How does a small helical protein hold on to a surface where greasy and charged groups lie side by side? The target, a ketosteroid isomerase from Alphaproteobacteria, offers such a site, built from helices and their neighboring loops. A binder has to cover exposed hydrocarbon while leaving polar groups with either a partner or access to water.

Target sequence: MSPAENKRLIQQAFTGIAQGDGRQFVELLHDDFTMTITGEYSWSQTFCGKASVMKDLWVYVAELCPGPRKTIPSLILADEDWVIVEGRGEMTTRAGDPYNNHYLLMYRFADGKIVEMKEYQDSAMCERICGPYPLDRTTRETDHYS

Starting 64-residue minibinder: MSEELYKELVRKLEKEFPRPGAKPLIRFYVEEFGAPKNSKEEAKEVYDLVKKEMEKAKKAAEAQ

Predicted starting complex, target first:
């Protein structure tokens, strides 16, 4: 698909995300997509597969920041297979504190699906507000889903 | 989604996917797909979407 078509898909998904509705975004994710949190801090790793990203990352973020989890885009660019979103998070921690990180999100498309995602953010804010990513989360056998 | 419909939806999905680790994932998807709705038709739509994602997660786990 063209860069313009990929951009429209992301714009639709982020309209939903900005209102707390993630359906369109989740449907764009290829079952085998990878997500990399960039950098060299405790959250930095590559999660392989939609199931792992959900179980090991986004469910955990929802536990830390219950309620609506929004990302408000300020700039969306597309070139070749990539769409790039600059935006701000709008979340609230369980303790009631704001967590409004600064994101640059990269999405690589193949055949109308996201096959790769990269997340750049303020790592100092993430570690300070969310704490470190727990060492044992991705290796616990009790987290396998049926 | 009314609290009654939410509880019914989650219980049905938990019976179909009984592993302890499935519960947080079911709740995440129901919340992600079930923005406030008050109809059985909307609840059915959310159920179908969440079940589809849970079946994918189960298949991925079985392939390990």

Nothing here is measured: every structure and every verdict on binding comes from computation.

At the start, the binder's second helix lays Phe28 against target Met54, Trp58, Val59 and Ala62, with binder Tyr29 and Phe33 alongside. Its third helix forms salt bridges with target Arg23, Asp31 and Lys50. Each mutant is made from the running best and compared with it.

## Glu32Gly

Problem: Binder Glu32, in the second helix, shares a backbone hydrogen bond with target Gly22. What does Glu32Gly do?

Solution: The mutation is computed to be unfavorable. The hydrogen bond survives, and binder Lys52 gains a salt bridge with target Glu27. Glycine may cost helix stability, and it offers no side chain to cover the target.

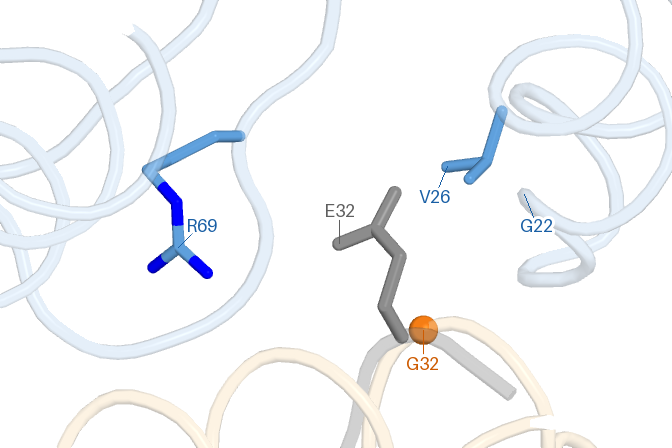
Glu32Gly beside target Gly22, Val26 and Arg69, with the old side chain gray, the new one orange and target residues blue. These views use one predicted model apiece and draw its polar contacts as dashes; the description keeps to bonds found in a majority of the models.

## Lys58Arg

Problem: Binder Lys58, in the third helix, only grazes target Tyr145. How does Lys58Arg fare?

Solution: It is predicted to be tolerated, with essentially no change, and is not kept. Arginine makes no lasting contact with the target. The charge is preserved, and the lost contact was probably too light to matter.

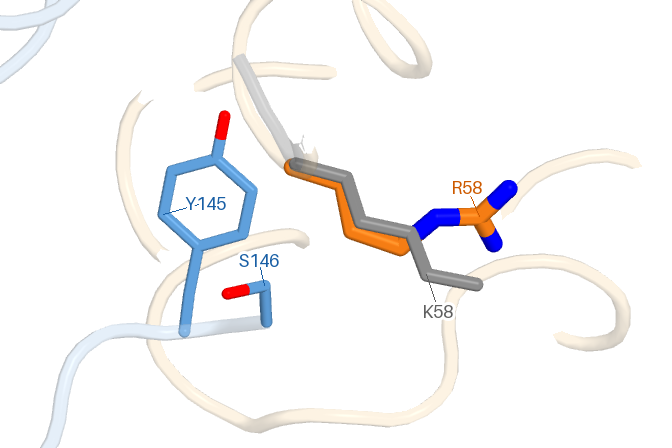
Lys58Arg with target Tyr145 and Ser146.

## Phe17Ala

Problem: Binder Phe17 sits in a loop and has no persistent target contact. What follows from Phe17Ala?

Solution: The mutation is predicted to diminish binding. Alanine makes no steady contact either, so the interface does not explain the loss. The ring may help organize the binder itself.

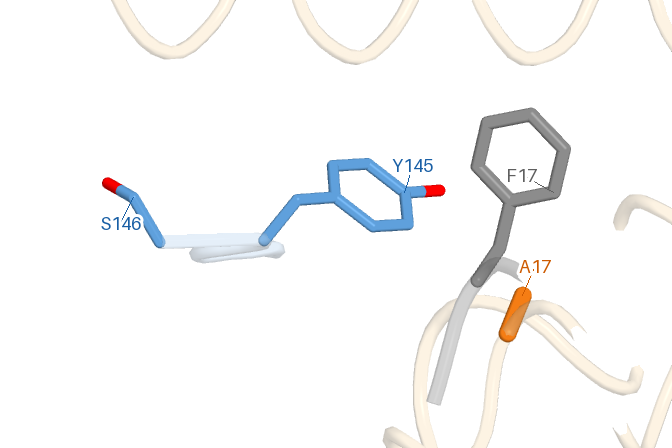
Phe17Ala with target Tyr145 and Ser146.

## Ala57Leu

Problem: Binder Ala57, in the third helix, lightly brushes target Ala51 and Tyr145. What is the effect of Ala57Leu?

Solution: It is predicted to destabilize the complex severely. Leucine does rest against target Ala51, and binder Arg19 meets target Tyr145, but added contact need not mean a better fit. The larger side chain may keep the helix from seating properly.

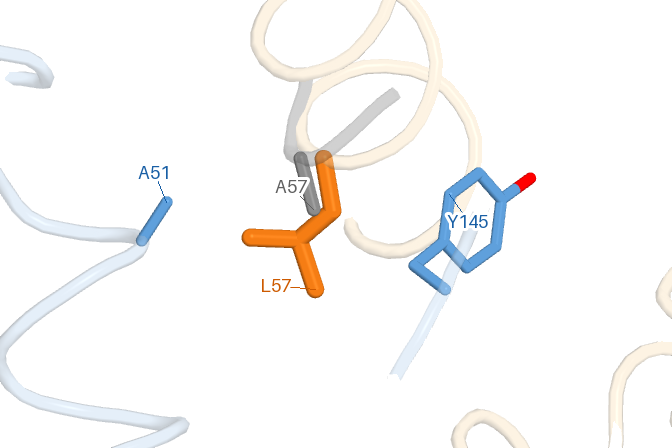
Ala57Leu with target Ala51 and Tyr145.

## Phe33Tyr

Problem: Binder Phe33, in the second helix, lies against target Arg23 and Val26. Phe33Tyr adds a hydroxyl to the ring. With what result?

Solution: The mutation is predicted to be highly damaging. Tyrosine keeps both neighbors. Elsewhere, binder Arg19 touches target Tyr145 and binder Glu32 gains a backbone hydrogen bond with target Arg23, while binder Glu53 comes near the similarly charged target Asp31. The hydroxyl may not fit a snug nonpolar spot, shifting the binder.

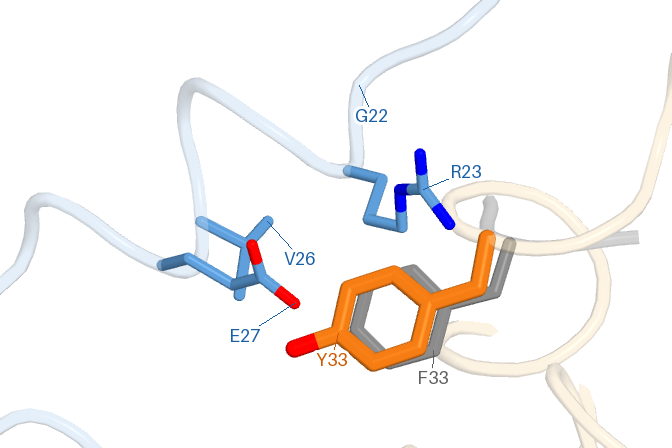
Phe33Tyr with target Gly22, Arg23, Val26 and Glu27.

## Arg19Trp

Problem: Binder Arg19, in a loop, just reaches target Ser146. How does Arg19Trp compare?

Solution: It is computed to be unfavorable. Tryptophan finds no stable partner. Binder Glu53 gains contact with target Val26, but binder Phe28 loses target Ala62. The bulky ring seems to disturb the arrangement without burying any target surface itself.

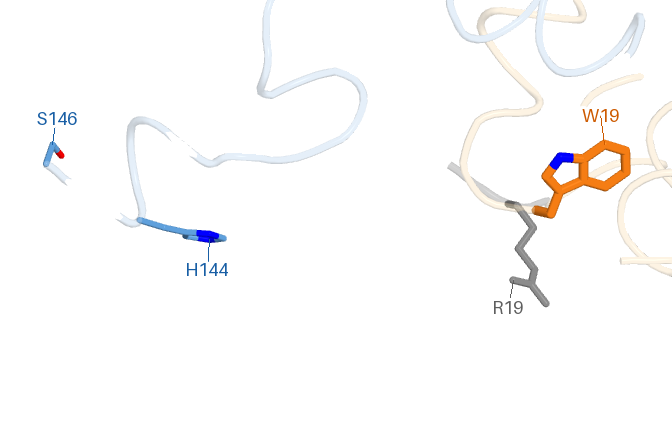
Arg19Trp with target His144 and Ser146.

## Phe17His

Problem: Binder Phe17 makes no steady target contact from its loop. What happens with Phe17His, which puts a smaller, polar ring there?

Solution: This mutation is predicted to destabilize the complex. Histidine also stays clear of the target. Since alanine fares poorly too, a large hydrophobic group may be needed to support the binder's own structure, though the interface contacts cannot confirm it.

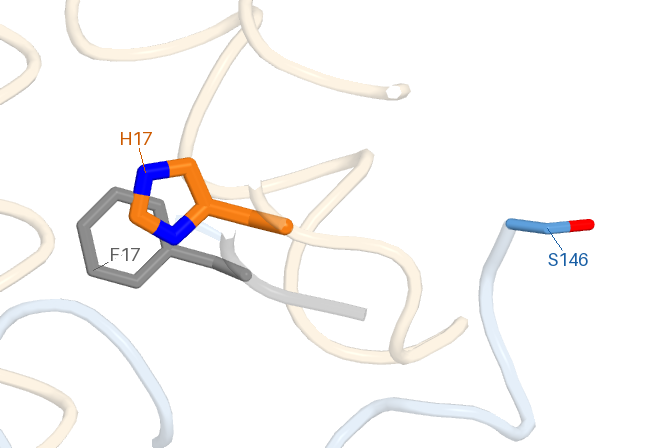
Phe17His with target Ser146.

## Ala60Glu

Problem: Binder Ala60, in the third helix, makes glancing contact with target Ala51. What does Ala60Glu bring?

Solution: It is predicted to diminish binding. The new carboxylate lies near target Asp32. Binder Lys56 loses its packing and salt bridge with target Asp31, and binder Phe28 loses target Ala62. Repulsion from this acidic stretch of the target is a likely cause.

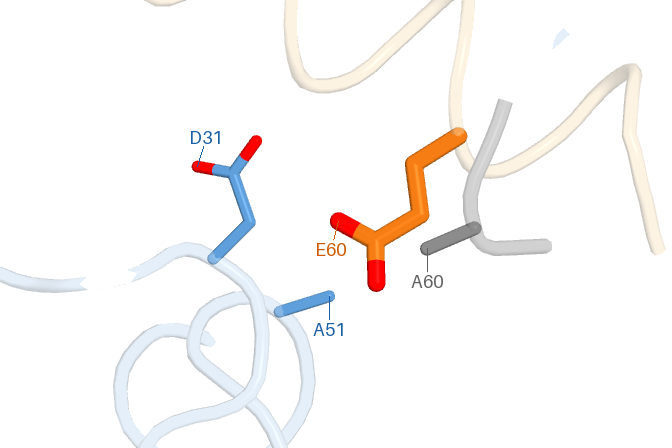
Ala60Glu with target Asp31 and Ala51.

## Glu45Arg

Problem: Binder Glu45, in the third helix, forms a salt bridge with target Arg23. How does the charge reversal Glu45Arg turn out?

Solution: It is computed to be strongly unfavorable. The mutant cannot be placed reliably on the target, so its contacts are unknown. Presumably an attraction to target Arg23 becomes a repulsion, in a region where binder Lys37 already brings positive charge.

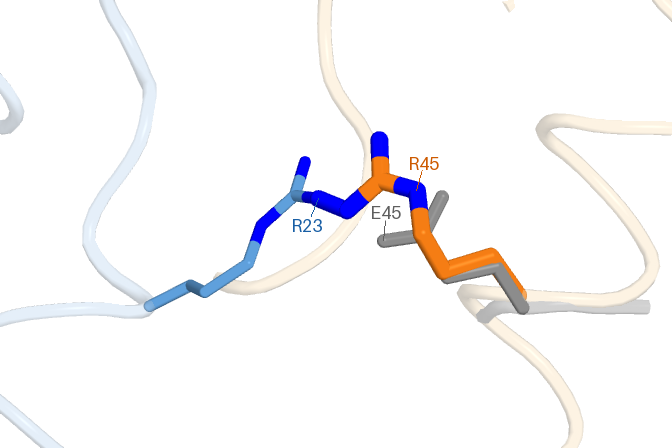
Glu45Arg with target Arg23.

## Glu32Met

Problem: Binder Glu32 meets target Gly22 through a backbone hydrogen bond. What comes of Glu32Met?

Solution: The mutation is predicted to boost binding, and this mutant becomes the running best. Methionine keeps the hydrogen bond and also lays its side chain over target Gly22. A target glycine leaves helix surface exposed, which a flexible nonpolar chain can cover. That would fit the earlier result, since glycine in the binder covers nothing.

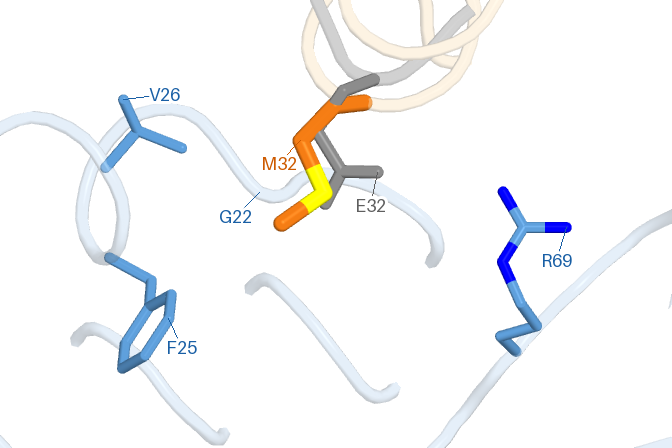
Glu32Met with target Gly22, Phe25, Val26 and Arg69.

## Leu49Gly

Problem: Binder Leu49, in the third helix, leans on target Arg23. What does Leu49Gly do to the running best, which now carries Met32?

Solution: The mutation is predicted to be tolerated, leaving things about level, and Leu49 stays. Glycine loses the contact, while binder Arg19 meets target Ser146 and binder Tyr29 meets target Val26. Either the leucine contributes little or these gains offset its loss.

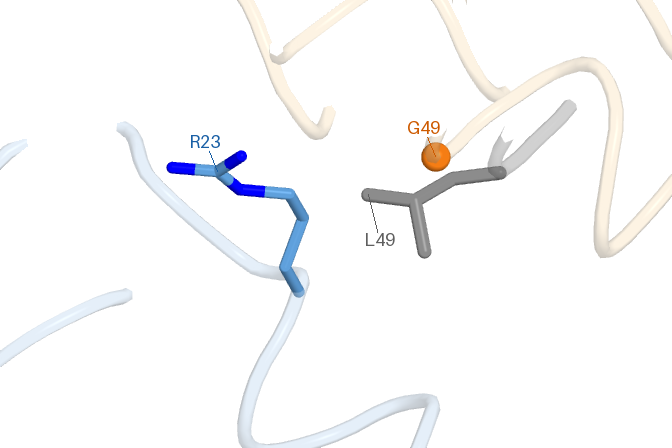
Leu49Gly with target Arg23.

## Gln64Thr

Problem: Binder Gln64, the last residue of the chain, has no lasting target contact. What is the outcome of Gln64Thr?

Solution: It is computed to be roughly neutral and is not carried forward. Threonine likewise makes no steady contact, although binder Ala61 now touches target Tyr145. Swapping polar residues at a probably mobile terminus would be expected to matter little.

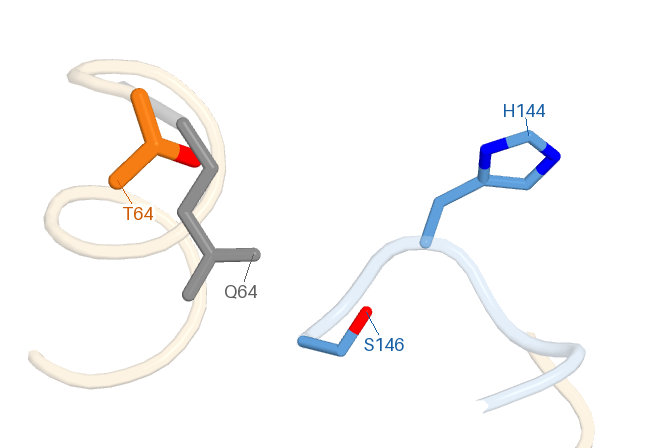
Gln64Thr with target His144 and Ser146.

## Tyr29Ile

Problem: Binder Tyr29, in the second helix, rests on target Met54. How does Tyr29Ile perform?

Solution: The mutation is predicted to be damaging. Isoleucine still touches target Met54, and binder Leu25 joins it there. Simply reaching the methionine appears insufficient: the shorter, branched side chain lacks both the flat face and the polar tip of tyrosine.

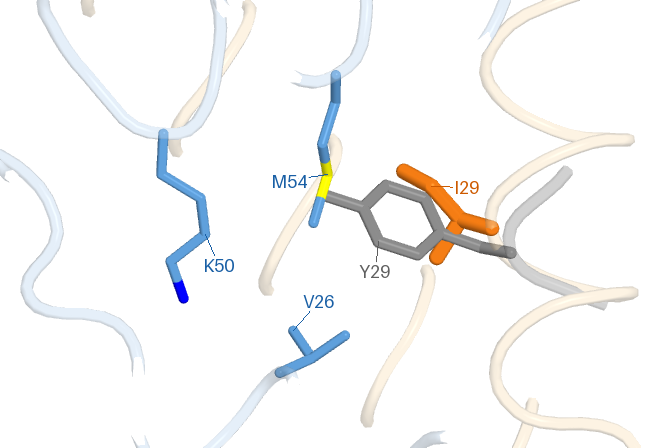
Tyr29Ile with target Val26, Lys50 and Met54.

## Phe33Trp

Problem: In the running best, binder Phe33 lies against target Arg23 and Val26 and makes a hydrogen bond from its backbone to that arginine. What does Phe33Trp change?

Solution: It is predicted to diminish binding sharply. Tryptophan touches the same residues, but the hydrogen bond disappears and binder Glu53 approaches target Asp31, as it does in the tyrosine mutant. Both larger rings may force the binder out of position.

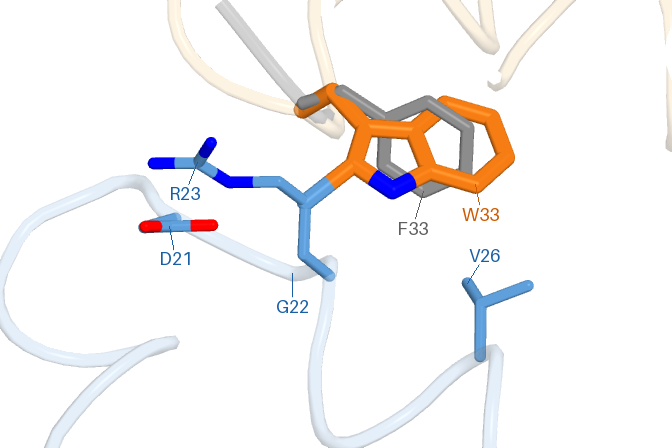
Phe33Trp with target Asp21, Gly22, Arg23 and Val26.

## Phe33Lys

Problem: Phe33Lys puts a flexible, charged chain in place of the binder ring that contacts target Arg23 and Val26. What is the result?

Solution: The complex is predicted to be greatly destabilized, and no dependable binding arrangement emerges. Lysine probably gives up the ring's nonpolar cover while bringing a positive charge next to target Arg23.

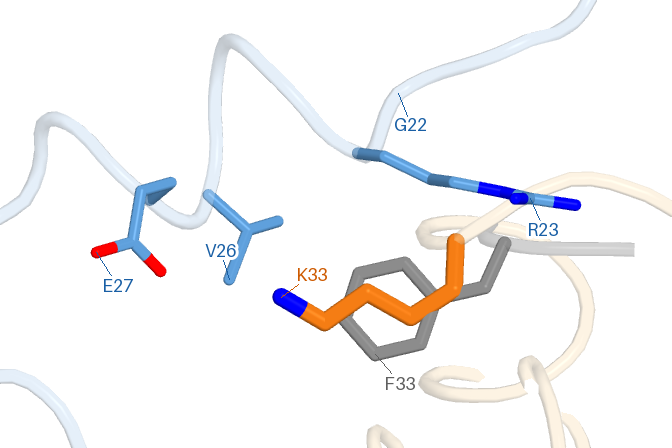
Phe33Lys, overlaid on the earlier design's pose, with target Gly22, Arg23, Val26 and Glu27.

## Pro36Asn

Problem: Binder Pro36, in the loop after the second helix, makes no consistent target contact. Where does Pro36Asn lead?

Solution: It is predicted to be advantageous, and the mutant becomes the running best. Asparagine nestles against target Gln19 and Gly20, hydrogen-bonding to the Gln19 backbone. The backbones of binder Asn36 and Ala35 also bond with that of target Gly20. Further off, binder Leu25 gains target Met54 and binder Tyr29 gains target Val26. Proline has no backbone NH and restricts the chain, so replacing it probably lets the two loops pair, with the side-chain amide reinforcing them.

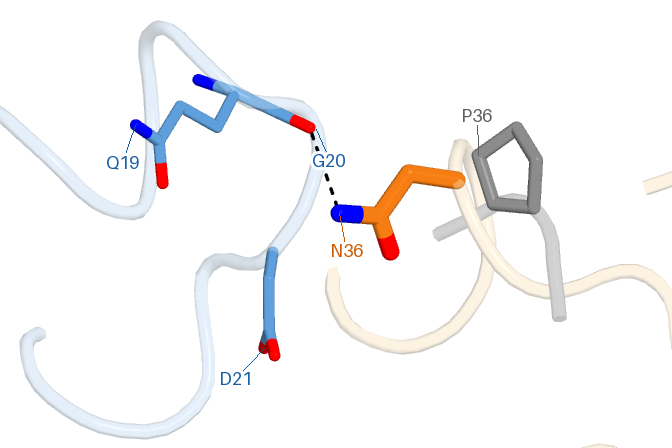
Pro36Asn with target Gln19, Gly20 and Asp21.

## Tyr29Phe

Problem: With Met32 and Asn36 in place, binder Tyr29 touches both target Val26 and Met54. What does Tyr29Phe, which removes its hydroxyl, do?

Solution: The mutation is computed to be unfavorable. Phenylalanine retains target Met54 but not Val26. Binder Leu25 also loses target Met54, and binder Lys58 loses target Tyr145. Together with the isoleucine result, this suggests that the whole tyrosine side chain helps position the binder, although no hydrogen bond from its hydroxyl to the target is evident.

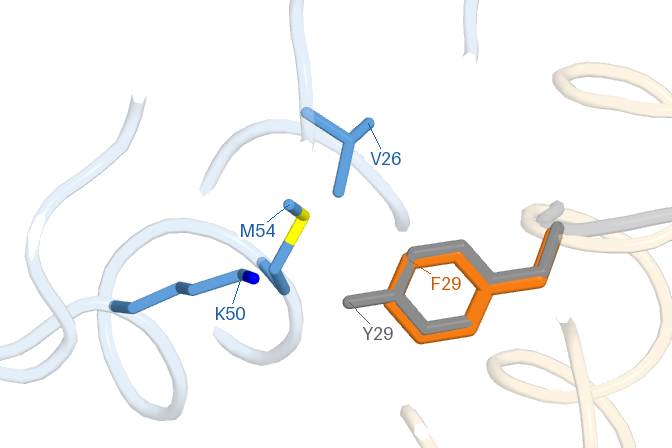
Tyr29Phe with target Val26, Lys50 and Met54.

## Glu53Phe

Problem: Binder Glu53, in the third helix, touches target Val26 and forms a salt bridge with target Lys50. How does Glu53Phe fare?

Solution: It is predicted to be severely damaging. The ring still reaches target Val26, but the salt bridge is gone. Binder Leu25 trades target Met54 for Tyr145, and binder Glu31 touches and hydrogen-bonds to target Gly67. Binder Tyr29 loses target Val26, and binder Asn36 loses its backbone bond with target Gly20. Lost charge pairing and added bulk probably combine to shift the interface.

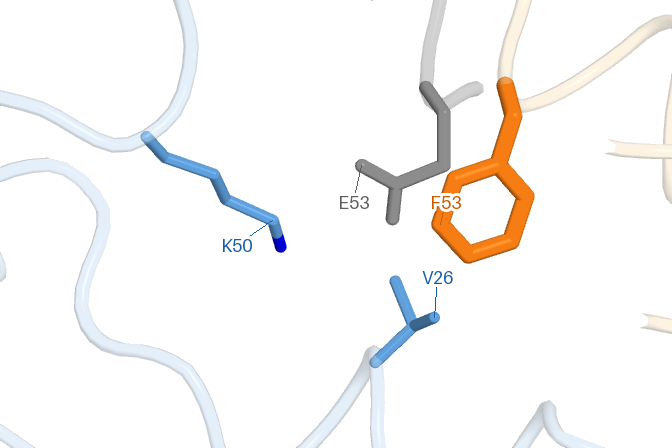
Glu53Phe with target Val26 and Lys50.

## Phe33Leu

Problem: Binder Phe33 now covers target Gly22, Arg23 and Val26. What follows from Phe33Leu, a smaller nonpolar replacement?

Solution: It is predicted to diminish binding, though the drop is milder than those seen with tyrosine, tryptophan or lysine. Leucine keeps target Arg23 and Val26 but misses Gly22. Binder Ala35 slips from target Gly20 to Asp21, binder Tyr29 loses target Val26, and binder Lys37 nears the positive target Arg23. Leucine seems to have suitable chemistry but too little surface to fill the space.

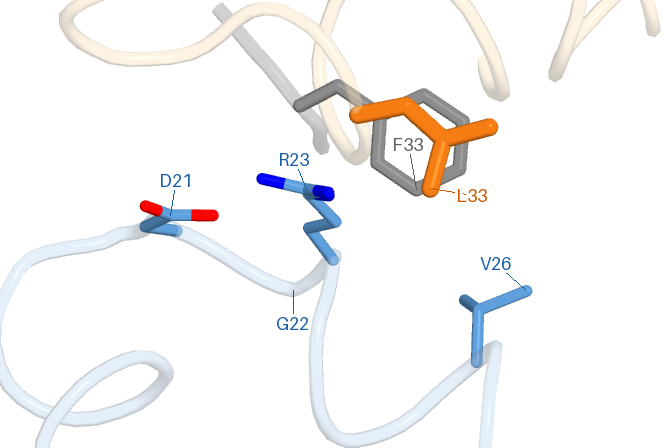
Phe33Leu with target Asp21, Gly22, Arg23 and Val26.

## The best design and what the target wants

The best design overall is Glu32Met/Pro36Asn, which is predicted to bind far better than the starting design, with a confidently modelled interface.

Final sequence: MSEELYKELVRKLEKEFPRPGAKPLIRFYVEMFGANKNSKEEAKEVYDLVKKEMEKAKKAAEAQ

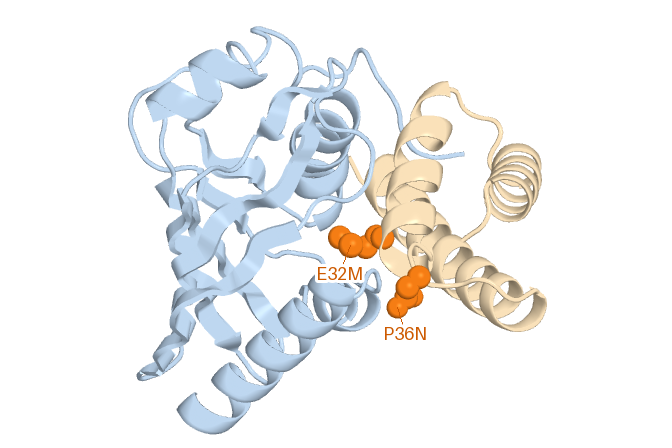
The whole final complex, with the target pale blue, the binder pale orange and the side chains of Met32 and Asn36 as orange spheres.

The predictions favor a closely fitted, largely nonpolar face on the binder's second helix. Binder Phe33 covers target Gly22, Arg23 and Val26, and larger, smaller and charged replacements all do worse. Binder position 29 favors tyrosine against target Val26 and Met54, and position 32 favors methionine over target Gly22. Binder Leu25 on target Met54 and binder Phe28 on target Met54, Trp58 and Val59 complete this face, though neither is tested by mutation. In the following loop, the predictions favor asparagine at binder position 36, hydrogen-bonding with the target backbone at Gln19 and Gly20.

Around this center they favor complementary charges. Binder Glu53 pairs with target Lys50, while binder Lys56, Lys37 and Glu31, also untested, pair with target Asp31, Asp21 and Arg69, respectively. Binder position 45 favors glutamate over arginine, even though its salt bridge is not a steady feature of the final model. The changes tried at binder positions 49, 58 and 64 make little difference.

The predictions disfavor positive charge facing target Arg23, an acid at binder position 60 near target Asp31 and Asp32, glycine at binder position 32, and bulky hydrophobic replacements at binder positions 19, 53 and 57. They also favor leaving binder Phe17 in place, even though it makes no steady contact with the target.